The target is a bacterial MIP18 family-like domain-containing protein.

Target sequence: MKMNKQEIAQFELNTLELLKNVMDPEIEINIVDLGLIYELYYDGDKKINVVMTFSTPSCPLGDTIKTNIQETIKQKYPNFTIDIDVVFHPQWNTAMVSEEGKRILGL

Starting nanobody, numbered sequentially along the chain: EVQLVESGGGLVQPGGSLRLSCAASGFFIISRPMYWVRQAPGKGLEWVSEIINYGGYTKYADSVEGRFTISRDNAKNTLYLQMNSLRPEDTAVYYCAKPDYGGDEDDDDFYSRGQGTLVTVSS

In silico complex, binder last:
Amino acid sequence: MKMNKQEIAQFELNTLELLKNVMDPEIEINIVDLGLIYELYYDGDKKINVVMTFSTPSCPLGDTIKTNIQETIKQKYPNFTIDIDVVFHPQWNTAMVSEEGKRILGL
Amino acid sequence: EVQLVESGGGLVQPGGSLRLSCAASGFFIISRPMYWVRQAPGKGLEWVSEIINYGGYTKYADSVEGRFTISRDNAKNTLYLQMNSLRPEDTAVYYCAKPDYGGDEDDDDFYSRGQGTLVTVSS
Repeated sequence: MKMNKQEIAQFELNTLELLKNVMDPEIEINIVDLGLIYELYYDGDKKINVVMTFSTPSCPLGDTIKTNIQETIKQKYPNFTIDIDVVFHPQWNTAMVSEEGKRILGL
Repeated sequence: EVQLVESGGGLVQPGGSLRLSCAASGFFIISRPMYWVRQAPGKGLEWVSEIINYGGYTKYADSVEGRFTISRDNAKNTLYLQMNSLRPEDTAVYYCAKPDYGGDEDDDDFYSRGQGTLVTVSS
């Protein structure tokens, strides 16, 4: 069953909200409010593309974060393919933290 | 179904100000960065500004930095460009743009944009 554009858009928003359950393992804040998710796309079928970054280019916990993203989405949508593209441009900085994230972090 | 509708353009004197709006439908702008681009008469598209999905990071072309301010209201699904200290060389059709997956922000073929709004800066 193919979704129309509005349904695809709502799915993308819902998935972004779902990713608020993925925590940065060193910072007590989710990766969405931390500003690590730059882009999220849904193809209308079973593929999700996530464009994200890490707070440092050599983040030693990056594979853990990506695994948690996969598991979080697949727990709700078990037959989906999730492609995660890690980018370092623009370079992450604290200006990318959401307003809620800023409150939590005291920024 | 996906639509970007720019508005707020017009005729303004040099040194004046305008505020452009871009109403998005068919997608939620919070899921991706947004851009302003412009096309001056007889020229190609020029990137003007970008803002990340939560609004804390902005970037501007050198020609407009310090004069233009990009902002977004994710609850209203609307992008803005405040243009101050306008110059005749700012005359152009202004477009808001969203990235398409796999697109390069410098490659016009990978952006979806609206019909544009004309800004004319003339005395």

All structures and outcomes here come from computation, not from measurement.

## Mutant 1

Problem: Would you expect F27S/D100G to help this binder engage the target?

Solution: No, it is predicted to hinder engagement. Binder F27 in CDR1 only grazes target A9, and D100 in CDR3 only grazes target Y41. Such light contacts do not explain the loss, and the mutant cannot be placed reliably. The starting design remains the incumbent.

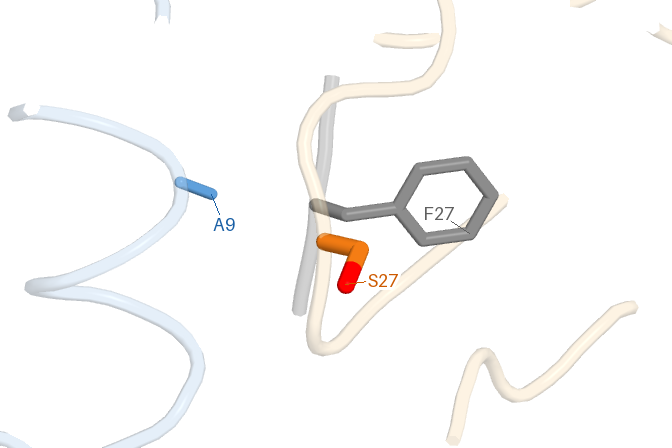
F27S beside target A9, with the old side chain gray, the new one orange and the target blue. The close-ups each come from a single predicted structure, whose polar contacts are dashed; the text counts only contacts that most of the models share.

## Mutant 2

Problem: Does F28P/Y101D improve predicted binding?

Solution: No, it makes predicted binding worse. Binder F28 lies against A9, Q10 and L13 on a target helix, while Y101 rests on target Y41 and N49 and hydrogen-bonds to D85. The mutant has no dependable pose. Losing either aromatic ring could be responsible.

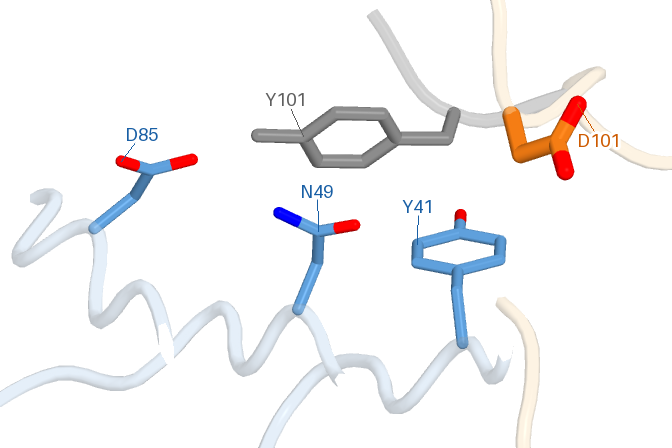
Y101D, laid onto the incumbent's pose, with target Y41, N49 and D85.

## Mutant 3

Problem: Does Y57S leave the modelled affinity intact?

Solution: No, modelled affinity drops sharply. Binder Y57 in CDR2 covers target P90 and M96, and with serine there, no convincing complex emerges. A small polar side chain probably cannot replace the broad ring against these nonpolar neighbours.

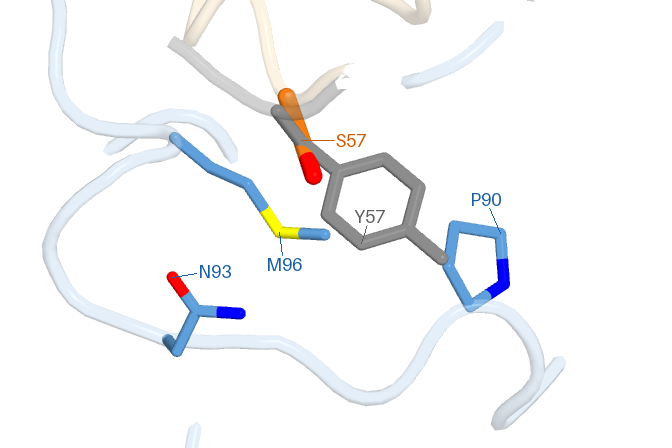
Y57S, laid onto the incumbent's pose, with target P90, N93 and M96.

## Mutant 4

Problem: Is binding predicted to be tighter or looser after R32Y/D100W?

Solution: Looser, by prediction. Binder R32 in CDR1 forms a salt bridge with target E12 and leans on Y41, which binder D100 only brushes. The mutant's placement is uncertain. Tyrosine cannot supply the positive charge, though the bulky tryptophan may also contribute.

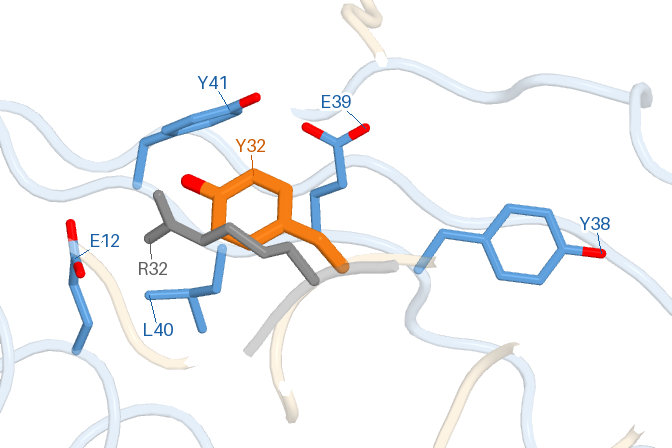
R32Y with target E12, Y38, E39, L40 and Y41.

## Mutant 5

Problem: Would you expect F28D/P33N to help engagement?

Solution: No, it is expected to hinder engagement severely. Binder F28 covers target A9, Q10 and L13, and P33 sits against target E39. No reliable pose shows the new contacts. Aspartate brings charge to a largely nonpolar patch, and losing proline may loosen CDR1, but their effects cannot be separated.

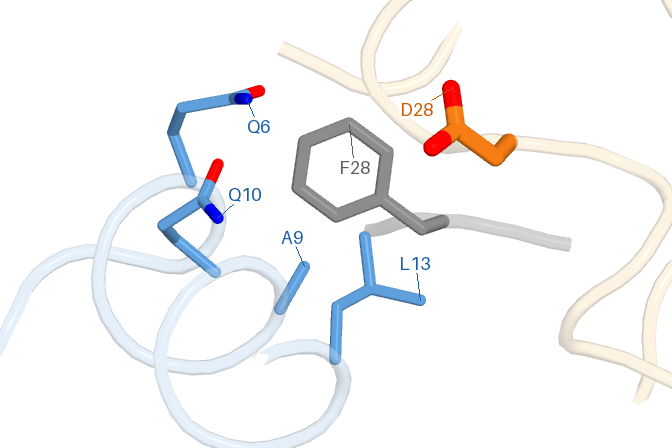
F28D with target Q6, A9, Q10 and L13.

## Mutant 6

Problem: Does R32W/G56M improve computed binding?

Solution: No, computed binding is much worse. Tryptophan cannot keep binder R32's salt bridge to target E12. Methionine adds bulk in CDR2, where G56 only skims target A95. The mutant finds no trustworthy pose, and either change could be at fault.

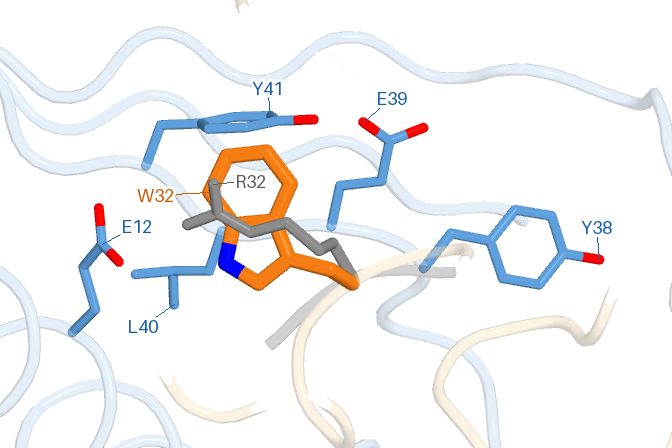
R32W, laid onto the incumbent's pose, with target E12 and Y38 through Y41.

## Mutant 7

Problem: Does Y54N leave the predicted affinity intact?

Solution: No, predicted affinity actually increases, and by a lot. Binder Y54 in CDR2 lies against target V32 and S98, whereas N54 meets M96. Nearby, binder I52 gains contact with target P90, and the G56 backbone hydrogen-bonds to target N93. The smaller residue seems to let the loop settle more favorably. This mutant becomes the incumbent.

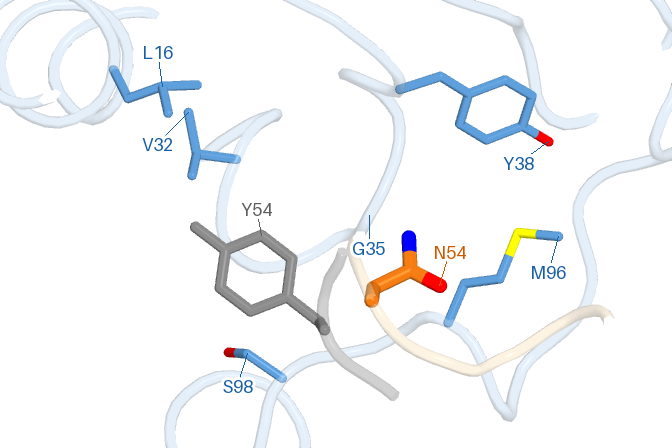
Y54N with target L16, V32, G35, Y38, M96 and S98.

## Mutant 8

Problem: Tighter or looser modelled binding after F28K/Y101L?

Solution: Much looser, as modelled. In the incumbent, F28 rests on target A9 and L13, and Y101 on target Y41. The mutant cannot be positioned with confidence. Lysine likely suits the nonpolar helix face poorly, and leucine lacks tyrosine's flat ring, but neither is tested alone.

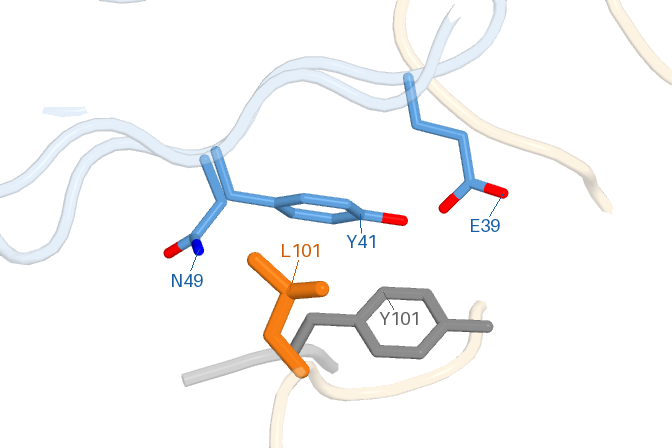
Y101L, laid onto the incumbent's pose, with target E39, Y41 and N49.

## Mutant 9

Problem: Would you expect S31K to help the binder engage?

Solution: No, it is predicted to hinder engagement greatly. Binder S31 in CDR1 makes a backbone-to-backbone hydrogen bond with target L40. Lysine could in principle keep that bond, yet no dependable pose results. Its long, charged side chain may be hard to accommodate so close to the target.

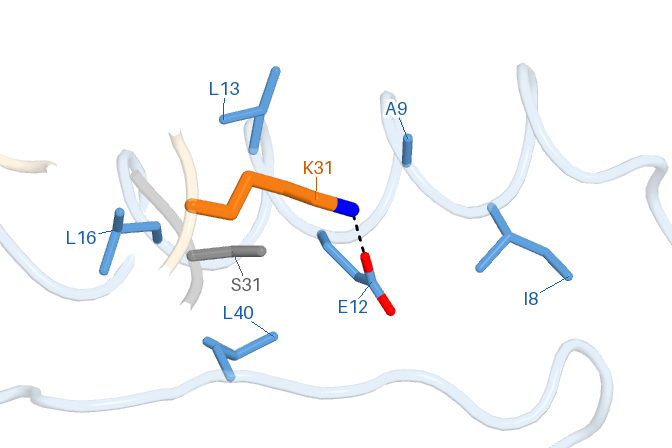
S31K with target I8, A9, E12, L13, L16 and L40.

## Mutant 10

Problem: Does P99D improve predicted binding?

Solution: No, predicted binding worsens. Binder P99 in CDR3 lightly touches target Y41, while D99 makes no lasting target contact. Binder F28 gains contact with target Q10, so the contacts hardly explain the decline. Proline may help hold CDR3 in shape.

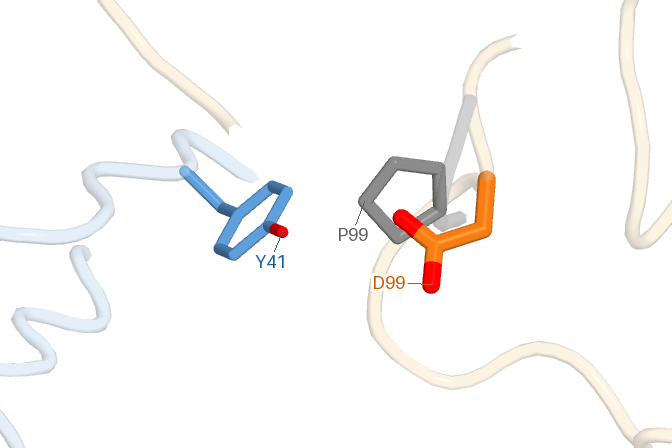
P99D beside target Y41.

## Mutant 11

Problem: Does N54F leave the computed affinity intact?

Solution: No, computed affinity drops. Binder residue 54 trades target M96 for V32, G35 and S98. Although binder Y57 picks up target M96, I52 loses target P90, and N53 and G56 lose their hydrogen bonds to the target's Y38 backbone and N93, respectively. As with tyrosine, an aromatic ring here appears to compromise the rest of CDR2.

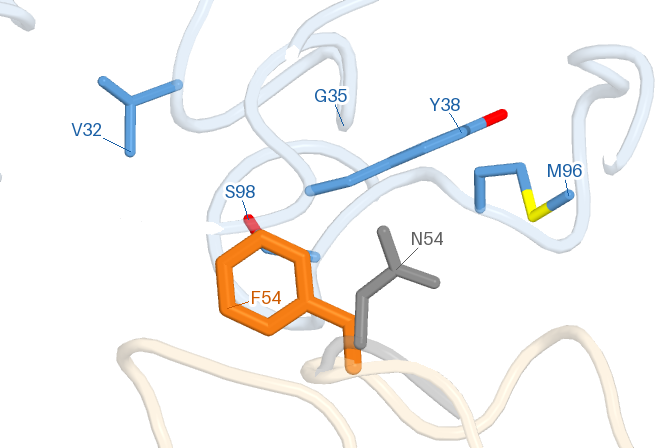
N54F with target V32, G35, Y38, M96 and S98.

## Mutant 12

Problem: Tighter or looser predicted binding after F28L/P33Q?

Solution: The prediction is far looser. Binder L28 keeps phenylalanine's contacts with target A9 and L13, but Q33 only grazes target Y38, E39 and P90, where proline sat against E39. Binder I52 loses target Y38 and P90, and N53 loses its bond to the Y38 backbone. New contacts from binder R32, N54 and Y57 do not compensate. This casts suspicion on P33Q without isolating it.

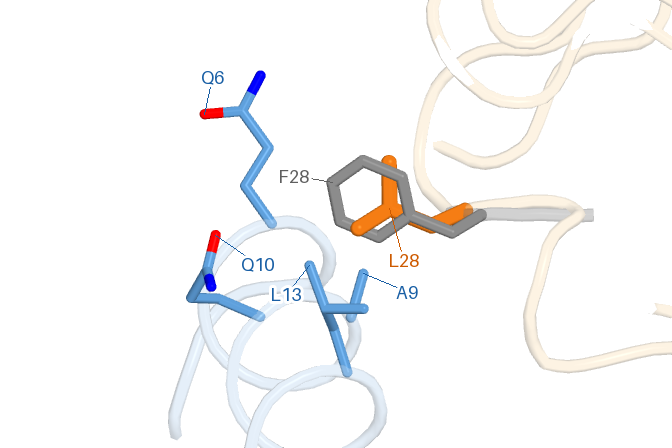
F28L with target Q6, A9, Q10 and L13.

## Mutant 13

Problem: Would you expect R32L to help engagement?

Solution: No, it is expected to hinder engagement badly. Binder R32 pairs with target E12 and lies along Y41, while the leucine mutant has no credible pose. Leucine offers nonpolar surface but neither charge nor comparable reach, suggesting that the salt bridge matters.

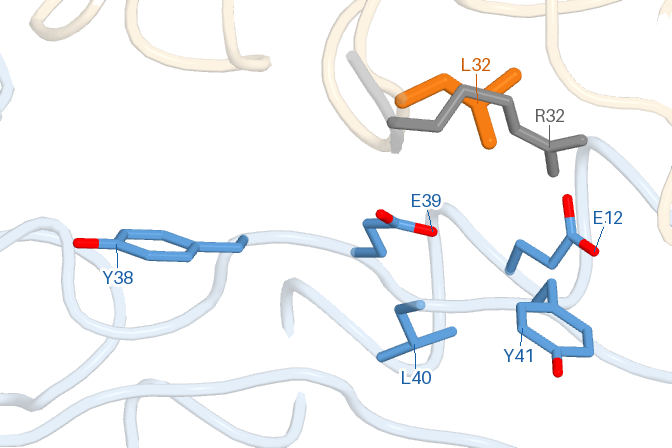
R32L with target E12, Y38, E39, L40 and Y41.

## Mutant 14

Problem: Does G103M improve modelled binding?

Solution: No, it is predicted to be roughly neutral. Binder G103 in CDR3 just brushes target K47, and methionine finds no consistent partner. The position probably lies at the rim of the interface. The incumbent stays.

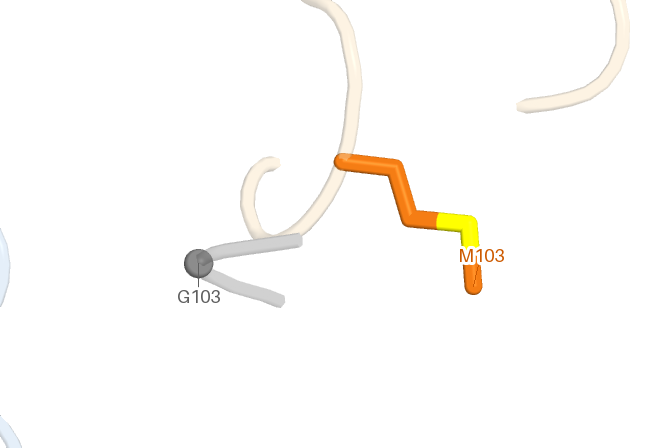
G103M, with the old binder laid onto the new pose and no target residue near enough to draw.

## Mutant 15

Problem: Does S31M/G56L leave the predicted affinity intact?

Solution: No, predicted affinity falls steeply. Binder S31 and G56 hydrogen-bond through their backbones to target L40 and N93, respectively, and the mutant's pose is unresolved. Leucine may disfavor a loop shape that glycine allows, but methionine's share is unknown.

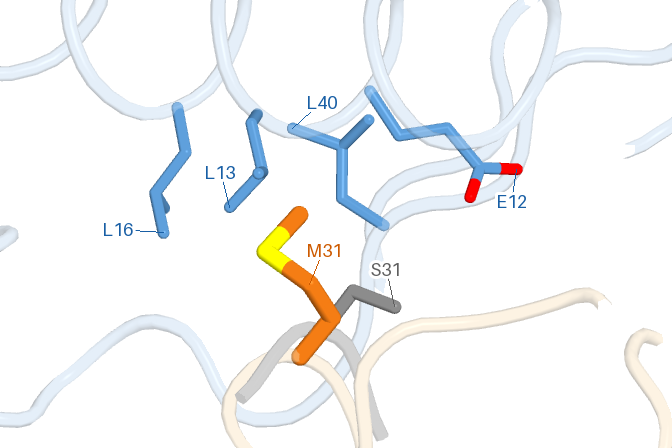
S31M with target E12, L13, L16 and L40.

## Mutant 16

Problem: Tighter or looser computed binding after Y101W?

Solution: Neither, really: computed binding is about the same. Binder Y101 rests on target Y41, and tryptophan keeps that contact while spreading over Y42, D43, K47, I48 and N49. Either aromatic ring seems adequate, and the wider footprint brings no evident gain. The incumbent keeps tyrosine.

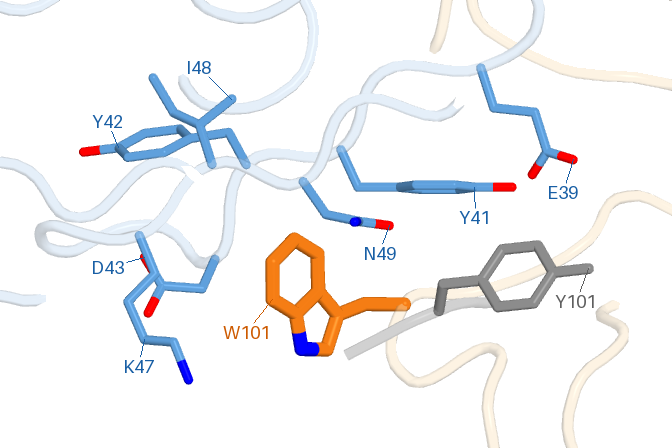
Y101W with target E39, Y41, Y42, D43, K47, I48 and N49.

## Mutant 17

Problem: Would you expect S31L/G103Y to help this binder engage the target?

Solution: Yes, it is predicted to help. Binder L31 retains serine's backbone bond to target L40 and adds packing against E12 and L16. Binder Y103 reaches target D43, where glycine only skimmed K47, and R32 gains a hydrogen bond to the target's L40 backbone. Leucine plausibly suits the nonpolar L16, though neither change can claim sole credit. Both enter the incumbent.

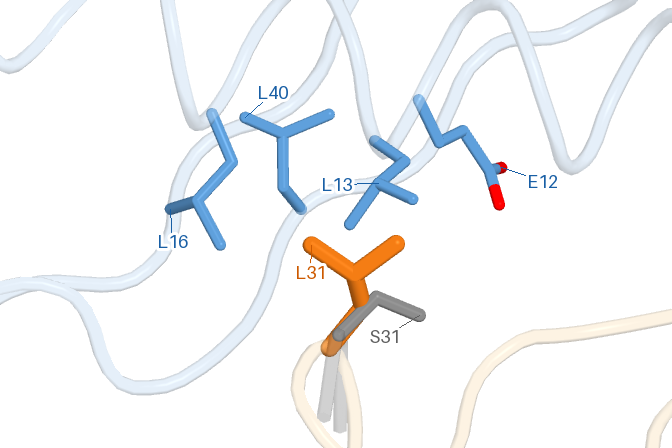
S31L with target E12, L13, L16 and L40.

## Mutant 18

Problem: Does G26Q/Y103G improve predicted binding?

Solution: Yes, predicted binding improves. Binder G26 in CDR1 only grazes target K5, Q6 and A9, whereas glutamine settles against K5. Restoring binder G103 gives up the contact with target D43. Extra coverage of the helix may help, but the two effects are not separated. Both changes are kept.

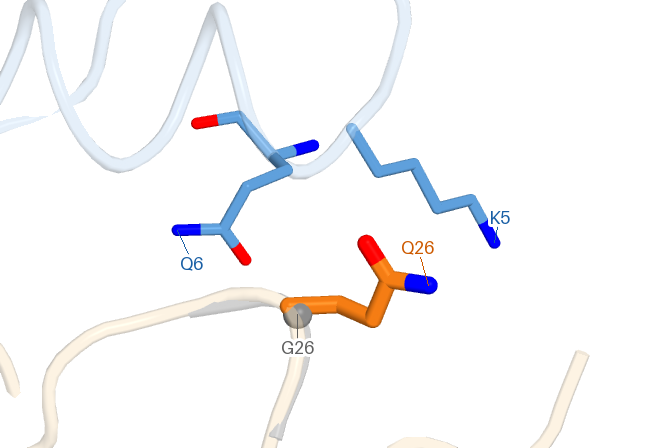
G26Q with target K5 and Q6.

## The resulting design

The best design overall is mutant 18, which carries G26Q/S31L/Y54N relative to the start and is predicted to bind far better, with a confidently modelled interface.

Final sequence: EVQLVESGGGLVQPGGSLRLSCAASQFFIILRPMYWVRQAPGKGLEWVSEIINNGGYTKYADSVEGRFTISRDNAKNTLYLQMNSLRPEDTAVYYCAKPDYGGDEDDDDFYSRGQGTLVTVSS

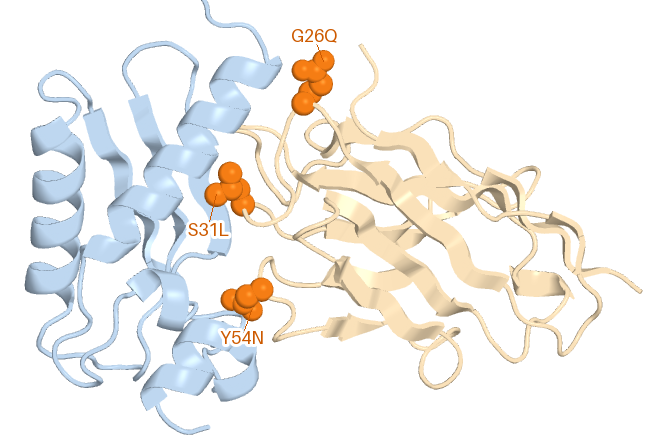
The whole final complex, with the target pale blue, the binder pale orange and side chains that differ from the start as orange spheres.

## What this target wants

In CDR1, the predictions favor nonpolar side chains against the target helix: binder F28 on A9 and L13, and I30 and L31 on L16, with Q26 meeting target K5. They favor a backbone bond from binder residue 31 to target L40, arginine at 32 to pair with target E12, and keeping P33 against target E39.

In CDR2, they favor a small polar asparagine at 54, which contacts target M96 and hydrogen-bonds to the G35 backbone. Around it, binder I52 covers target Y38 and P90, N53 bonds to the target backbone at I37 and Y38, G56 bonds to target N93, and the Y57 ring meets target H89 and P90. In CDR3, tyrosine or tryptophan at 101 serves against target Y41, while 103 needs no side chain.

The predictions argue against leucine at binder position 32, serine at 57, lysine at 31, aspartate at 99, and tyrosine or phenylalanine at 54. Charge at 28, replacement of P33 and bulk at 56 also look unfavorable, although that evidence comes only from paired changes.